Client: What is the target, and where is the site?

Consultant: It is the bacterial protein ApaG. The site is mostly strands, including Ser94 to Val98, with neighbouring loops and helical His30.

Client: The target sequence is: MHTTDSQPSARPDTPPDIEVIAVPTFLAQHSDVTQNRFVFAYSITLHNRGHEAARLLERHWIITHADGQTEVVRGPGVVGEQPLLEPGASYTYSSGAVIPTPVGTMHGDYLFVRANGERFTVPIPSFTLSIPRVLH

The starting nanobody, numbered sequentially, is: QVKLEESGGGLVQAGGSLRLSCAASGRSDLLITMGWFRQTPGKERELVAAILLLLDITHYADSVKGRFTISRDNAKSTVYLQMNSLKPEDTAVYYCAAKESVFKPPYWGPGTQVTVSS

This is the structural model for those sequences.
Amino acid sequence: MHTTDSQPSARPDTPPDIEVIAVPTFLAQHSDVTQNRFVFAYSITLHNRGHEAARLLERHWIITHADGQTEVVRGPGVVGEQPLLEPGASYTYSSGAVIPTPVGTMHGDYLFVRANGERFTVPIPSFTLSIPRVLH
Amino acid sequence: QVKLEESGGGLVQAGGSLRLSCAASGRSDLLITMGWFRQTPGKERELVAAILLLLDITHYADSVKGRFTISRDNAKSTVYLQMNSLKPEDTAVYYCAAKESVFKPPYWGPGTQVTVSS
């Protein structure tokens, strides 16, 4: 089928396509069950599969504890940086979260900008923070 | 509360080295990340290096990769920044920062001046 939009080269060639991979790890030796302190590291890999560079501007995290309570953070950058992802580039960082329950979930989004000033959001797929089943 | 104190700053010739230290006291057992930021007048603080204390996973700003190394003391709540091949562009006030969680604001030290002369 012929498209109704045949504009010449002024259109963006591709939409942004930034893949987000999150890998959580429970840190038993740094947790304290008697104080309801459960510590998790998480590693995030951002991979630019698009054809244009994009700079990460802000992160937005939502964590939900097993008791239903939530925490939110929004702020500039990740780990103090606003990395520029060239086409095909990957950027990996790690950070940590502390929750008062043995299980929780995290999700959110990143705000990016292209060189032309276009801003867009990239969702962070939900992932589970959970103690290992062996501890149950 | 956590208190951070930096040391090791000073004046050094270009191409030289310095080692910064940041000692954490108080409830430093609650910290999960520590790092170094730097600031020149009129600019925002920028990341230099960070370490996830629990796994010793490190992260560096591109401008310092291969020249700076962040590390920690196993027996103490102290992190170090080894700065090699220093350039005049590295001149700044260096601040230690630490966090209890991504969801909490960081603690900051008072800063230490590093000056790299030509």

Consultant: All structures and binding changes here are predictions, not measurements. Each variant builds on the running best and is compared with it. Substituted residues are the binder's; their partners are the target's.

Client: In CDR2, Leu55 rests against target Leu27. What about Leu55 to Ala?

Consultant: It ranks lower. Alanine holds no steady contact, probably being too short, and binder Ile57 loses target Ser94.

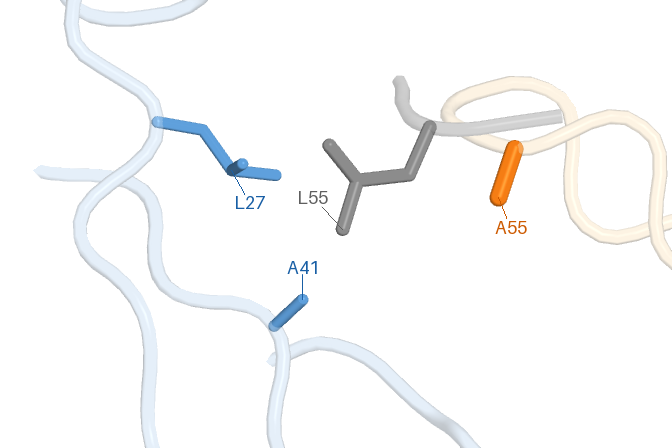
Leu55 to Ala near Leu27 and Ala41, with the old side chain gray, the new orange and target residues blue. In every panel, a dashed line is a polar contact in that particular model; a bond that most other predictions lack is treated as absent in the text.

Client: And Ile57 to Thr, in CDR2, where isoleucine lies against Ser94?

Consultant: It ranks about level, so Ile57 stays. Threonine only grazes Ser94, but binder Leu52, Leu54 and Leu55 gain contacts, perhaps compensating.

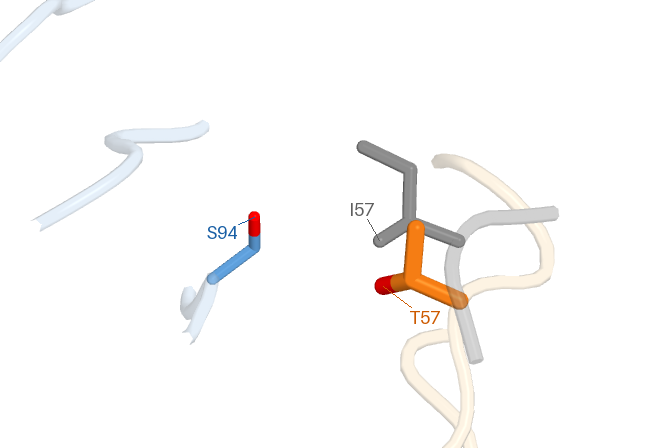
Ile57 to Thr beside Ser94.

Client: What of Leu52 to Arg with Leu54 to Met? In CDR2, Leu52 skims Ala41, Ser94 and Ser95; Leu54 meets Leu27 and His30.

Consultant: The pair ranks far lower, with no reliable placement on the target. Burying arginine's charge may be costly, but neither substitution is isolated.

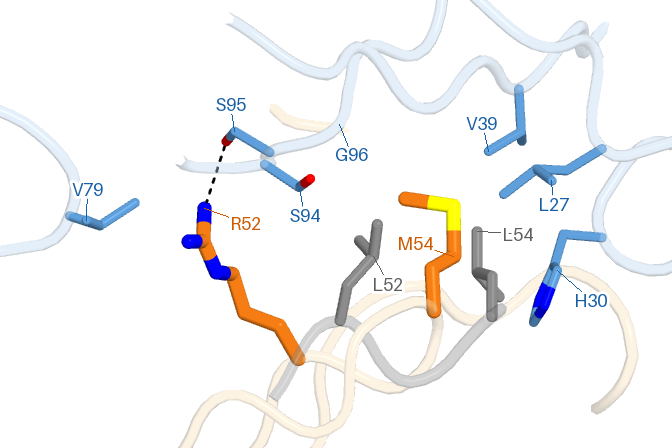
Leu52 to Arg and Leu54 to Met near Leu27, His30 and Ser94.

Client: Suppose Leu55, on Leu27, goes to Arg, and CDR3's Pro106, without steady contact, to Tyr?

Consultant: This is predicted to improve binding and becomes the running best. Arg55 lies against Ala41, while Tyr106 finds no steady partner. Binder Leu52 and Leu54 gain Ser94 and Val39, and binder Tyr60 forms a backbone hydrogen bond to Glu81. CDR2 may sit better, though the credit cannot be divided.

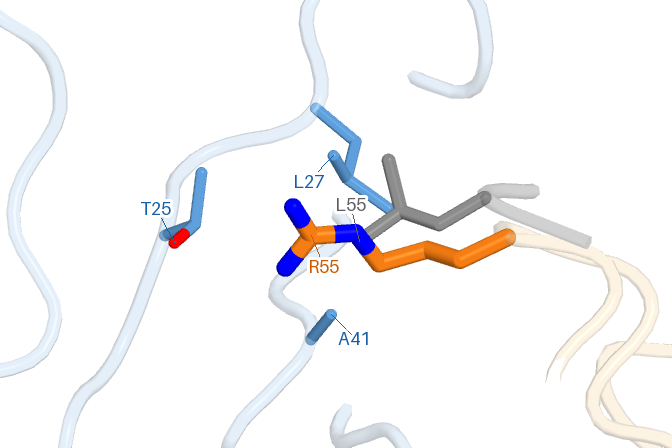
Leu55 to Arg near Thr25, Leu27 and Ala41.

Client: Leu54 now touches Leu27, His30 and Val39. How does Leu54 to Thr fare?

Consultant: It ranks lower. Threonine keeps Leu27 and His30 but misses Val39, and the Tyr60 bond goes. A longer hydrophobic side chain probably fills this patch better.

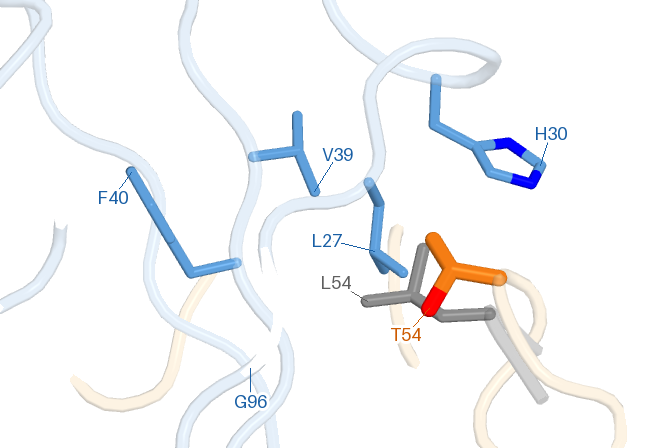
Leu54 to Thr near Leu27, His30 and Val39.

Client: Consider Ile32 to Tyr with Val102 to Trp. CDR1's Ile32 covers Gly96; CDR3's Val102 touches Tyr42 and Ala97 and bonds backbone to backbone with Gly96.

Consultant: Together they are predicted to impair binding severely, leaving no trustworthy complex. Either large ring might crowd this close approach to the strand.

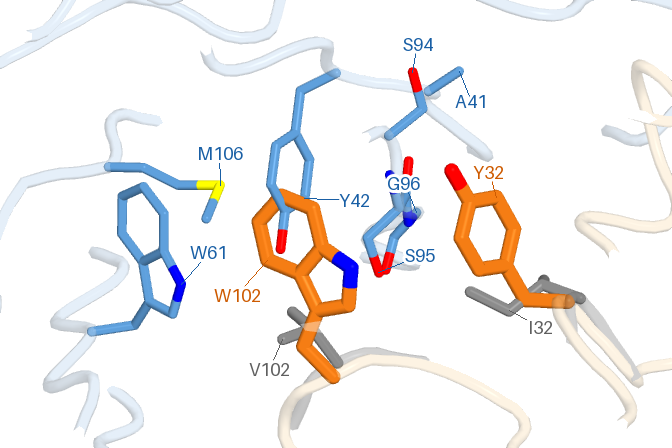
Ile32 to Tyr and Val102 to Trp, overlaid on the earlier pose near Tyr42 and Gly96.

Client: What about Leu52 to Arg with Leu54 to Ser? Leu52 contacts Ser94 and Ser95; Leu54 contacts Leu27, His30 and Val39.

Consultant: That ranks far lower, and its docking is uncertain. Arginine is common to both pairs tried here, making it suspect, though serine also removes hydrophobic surface.

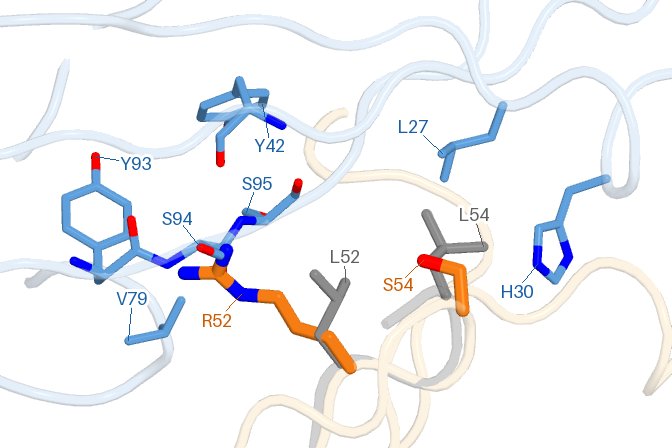
Leu52 to Arg and Leu54 to Ser, overlaid on the earlier pose near Leu27, His30 and Ser94.

Client: And Ile57, against Ser94, to Leu?

Consultant: It is predicted to impair binding. Leucine hardly reaches Ser94, and the Tyr60 bond is lost. Threonine also loosened the Ser94 contact without penalty, so branching near the backbone, shared by isoleucine and threonine, may matter more.

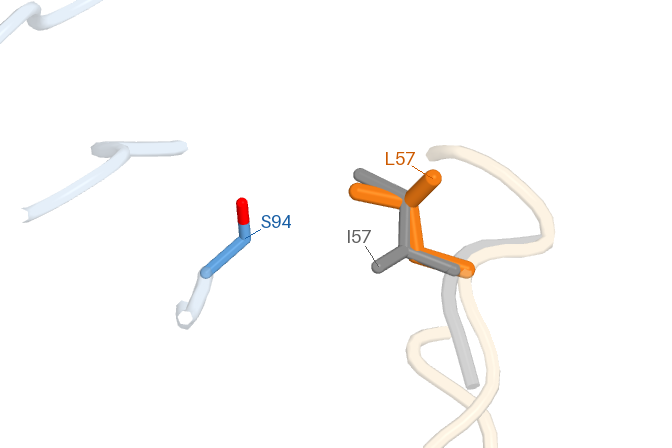
Ile57 to Leu beside Ser94.

Client: How about Asp29 to Tyr in CDR1 with Glu100 to Thr in CDR3? They only brush Arg37 and Val98, respectively.

Consultant: The variant ranks far lower. Both contacts stay marginal, and binder Lys104 even gains a salt bridge to Glu71, so the contacts don't explain it.

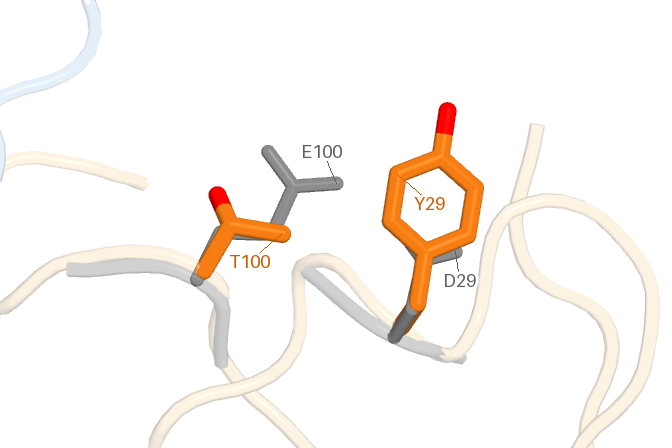
Asp29 to Tyr and Glu100 to Thr, with no target residue close enough to draw.

Client: What does Leu52 to Phe do, where leucine meets Ser94 and Ser95?

Consultant: It ranks higher and becomes the running best. The ring keeps both serines and adds Ala41 and Gly96; these small residues probably leave room for a flat aromatic face. Binder His59 also gains a hydrogen bond to Glu81, and Lys104 a salt bridge to Glu71.

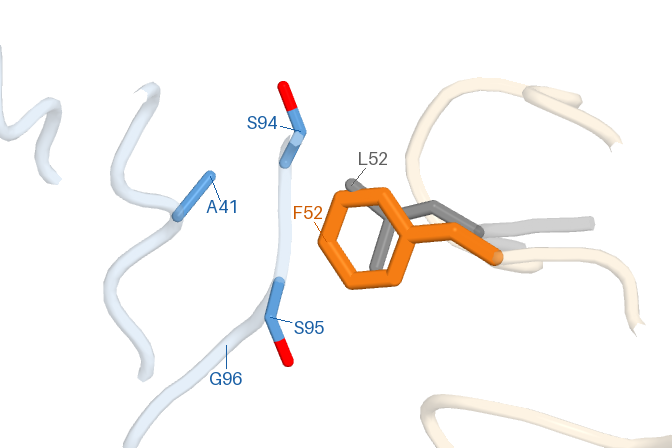
Leu52 to Phe against Ala41, Ser94, Ser95 and Gly96.

Client: CDR3's Phe103 nestles among Trp61, Ile62, Ile63, Glu71, Val72, Val73, Ala97 and Met106. What about Phe103 to Leu?

Consultant: It ranks lower. Leucine retains only Ile63, Glu71 and Val73, and the Lys104 bridge disappears. It apparently underfills this largely hydrophobic pocket.

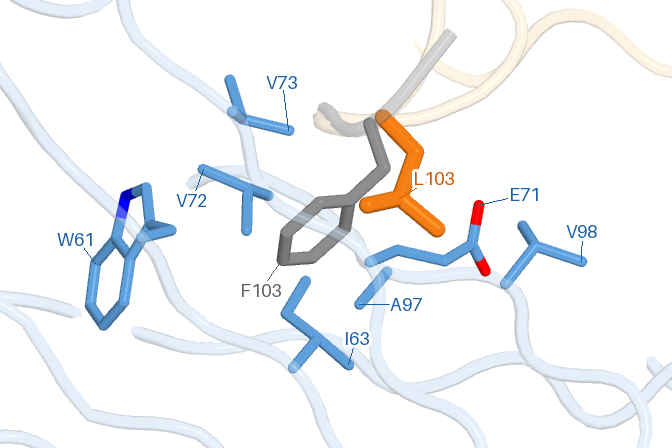
Phe103 to Leu near Trp61, Ile63 and Val73.

Client: And Ile32 to Leu with Phe52 to Tyr? Both touch Gly96, and Phe52 also Ala41, Ser94 and Ser95.

Consultant: These are predicted to impair binding sharply, and no dependable arrangement emerges. A tight fit might reject either the added hydroxyl or the shifted branch.

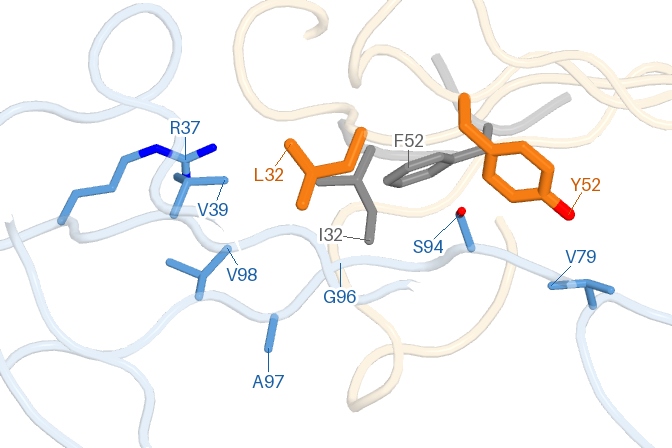
Ile32 to Leu and Phe52 to Tyr near Ser94 and Gly96.

Client: Take Ser101 to Met with Phe103 to His. CDR3's Ser101 touches Val98 and hydrogen-bonds to its backbone; Phe103 fills its pocket.

Consultant: This ranks far lower. Methionine touches Val98 without the bond, histidine keeps only Val73, and binder Leu30 loses its backbone bond to Arg37. A polar ring may suit the pocket poorly, though methionine could contribute.

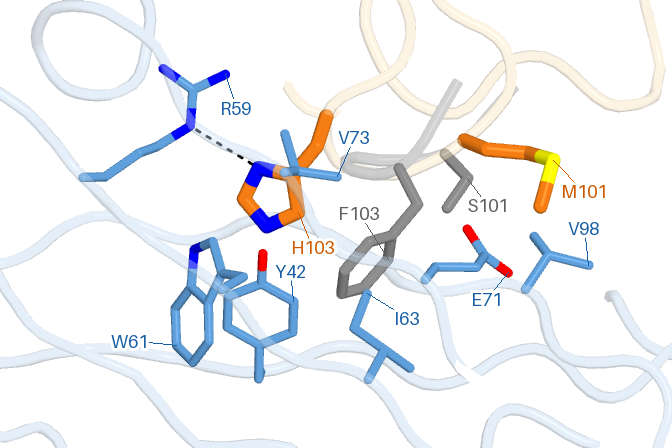
Ser101 to Met and Phe103 to His near Trp61, Val73 and Val98.

Client: What if Leu54, on Leu27 and His30, becomes His, and pocket-bound Phe103 becomes Tyr?

Consultant: The combination ranks far lower. His54 keeps both partners and hydrogen-bonds to His30. Tyr103 touches Ile63, Glu71 and Val98 and bonds to Val98's backbone, but loses Trp61 and Met106, among others. The new bonds seemingly cannot repay the lost burial.

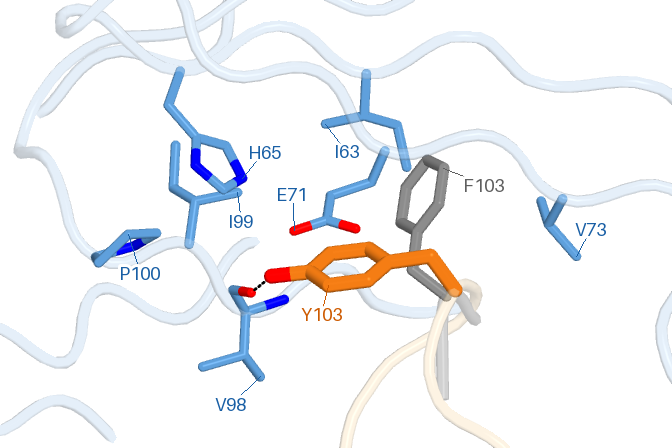
Phe103 to Tyr near Ile63, Glu71 and Val98.

Client: And that same pocket substitution, Phe103 to Tyr, with Arg55 to Asn? Arg55 currently hydrogen-bonds to Thr25.

Consultant: This too is predicted to impair binding greatly. Asparagine loses Thr25 and just skims Ser94, while tyrosine shifts as before. The repetition suggests the pocket disfavors a hydroxyl, although tyrosine is never tested alone.

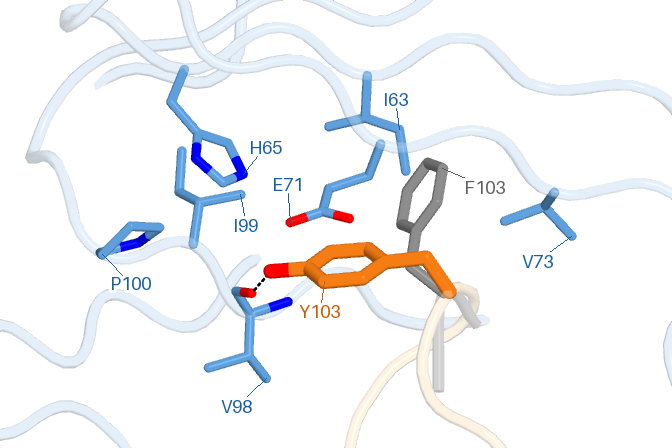
Phe103 to Tyr beside Ile63, Val73 and Val98.

Client: CDR2's His59 touches Val79 and Glu81, hydrogen-bonding to the latter. What about His59 to Arg?

Consultant: It is predicted to improve binding and becomes the running best. Arginine keeps Val79, forms a salt bridge with Glu81 and hydrogen-bonds to Tyr91. Its reach and positive charge likely suit this acidic spot, although Ser101 loses its Val98 bond.

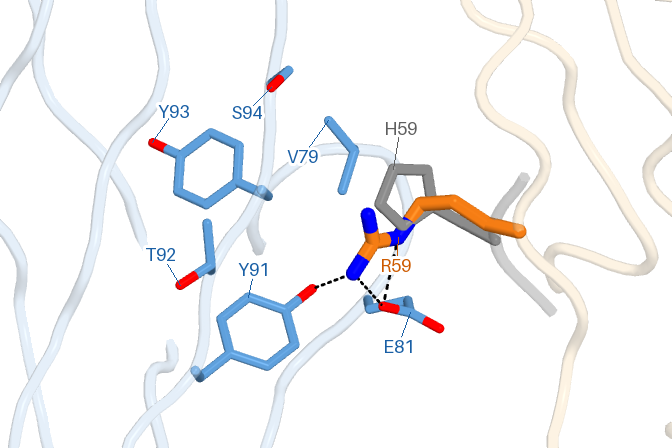
His59 to Arg near Val79, Glu81 and Tyr91.

Client: Phe103's pocket includes Glu71 alongside Trp61 and the other hydrophobic residues. How does Phe103 to Arg fare?

Consultant: It ranks far lower. Arginine forms a salt bridge with Glu71 but abandons the rest, and Lys104 loses its own bridge. Exchanging charge partners apparently cannot replace a buried ring.

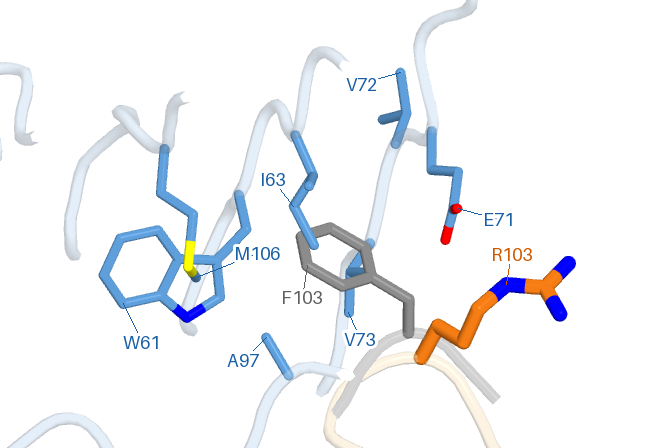
Phe103 to Arg near Trp61, Glu71 and Met106.

Client: And Leu54 to Arg, where leucine meets Leu27, His30 and Val39?

Consultant: It is predicted to impair binding heavily, with no credible docking. A long, charged side chain probably suits this mostly nonpolar patch badly.

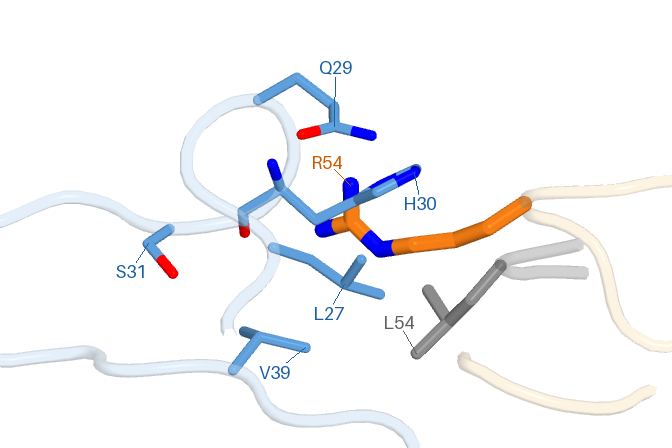
Leu54 to Arg, overlaid on the earlier pose near Leu27, His30 and Val39.

Client: Which design is best overall?

Consultant: The one combining Leu52 to Phe, Leu55 to Arg, His59 to Arg and Pro106 to Tyr. It ranks far higher than the start, with a confidently predicted interface. Its sequence is: QVKLEESGGGLVQAGGSLRLSCAASGRSDLLITMGWFRQTPGKERELVAAIFLLRDITRYADSVKGRFTISRDNAKSTVYLQMNSLKPEDTAVYYCAAKESVFKPYYWGPGTQVTVSS

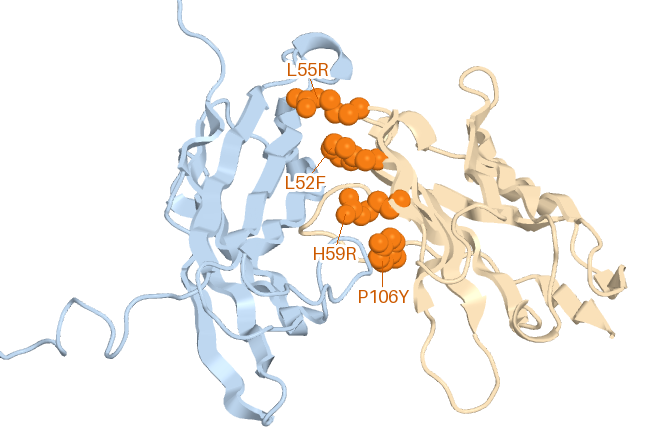
The final complex, with the target pale blue, the binder pale orange and substituted side chains as orange spheres.

Client: So what does this target want?

Consultant: The predictions favor a hydrophobic centre with charged partners around it. On the binder, that means Phe103 in the pocket by Trp61, Phe52 over the small residues around Ser95, and Leu54 against Leu27, His30 and Val39. Binder Arg59 pairs with Glu81, Lys104 with Glu71, and Arg55 bonds to Thr25. Binder position 57 seems to prefer isoleucine or threonine.

They also favor keeping Ile32 and Val102 against Gly96, and Asp29 and Glu100, though these were changed only in pairs. They disfavor smaller, polar or charged replacements at binder positions 54 and 103, alanine at 55, and probably arginine at 52. Here, a new hydrogen bond or salt bridge is not expected to make up for lost hydrophobic packing.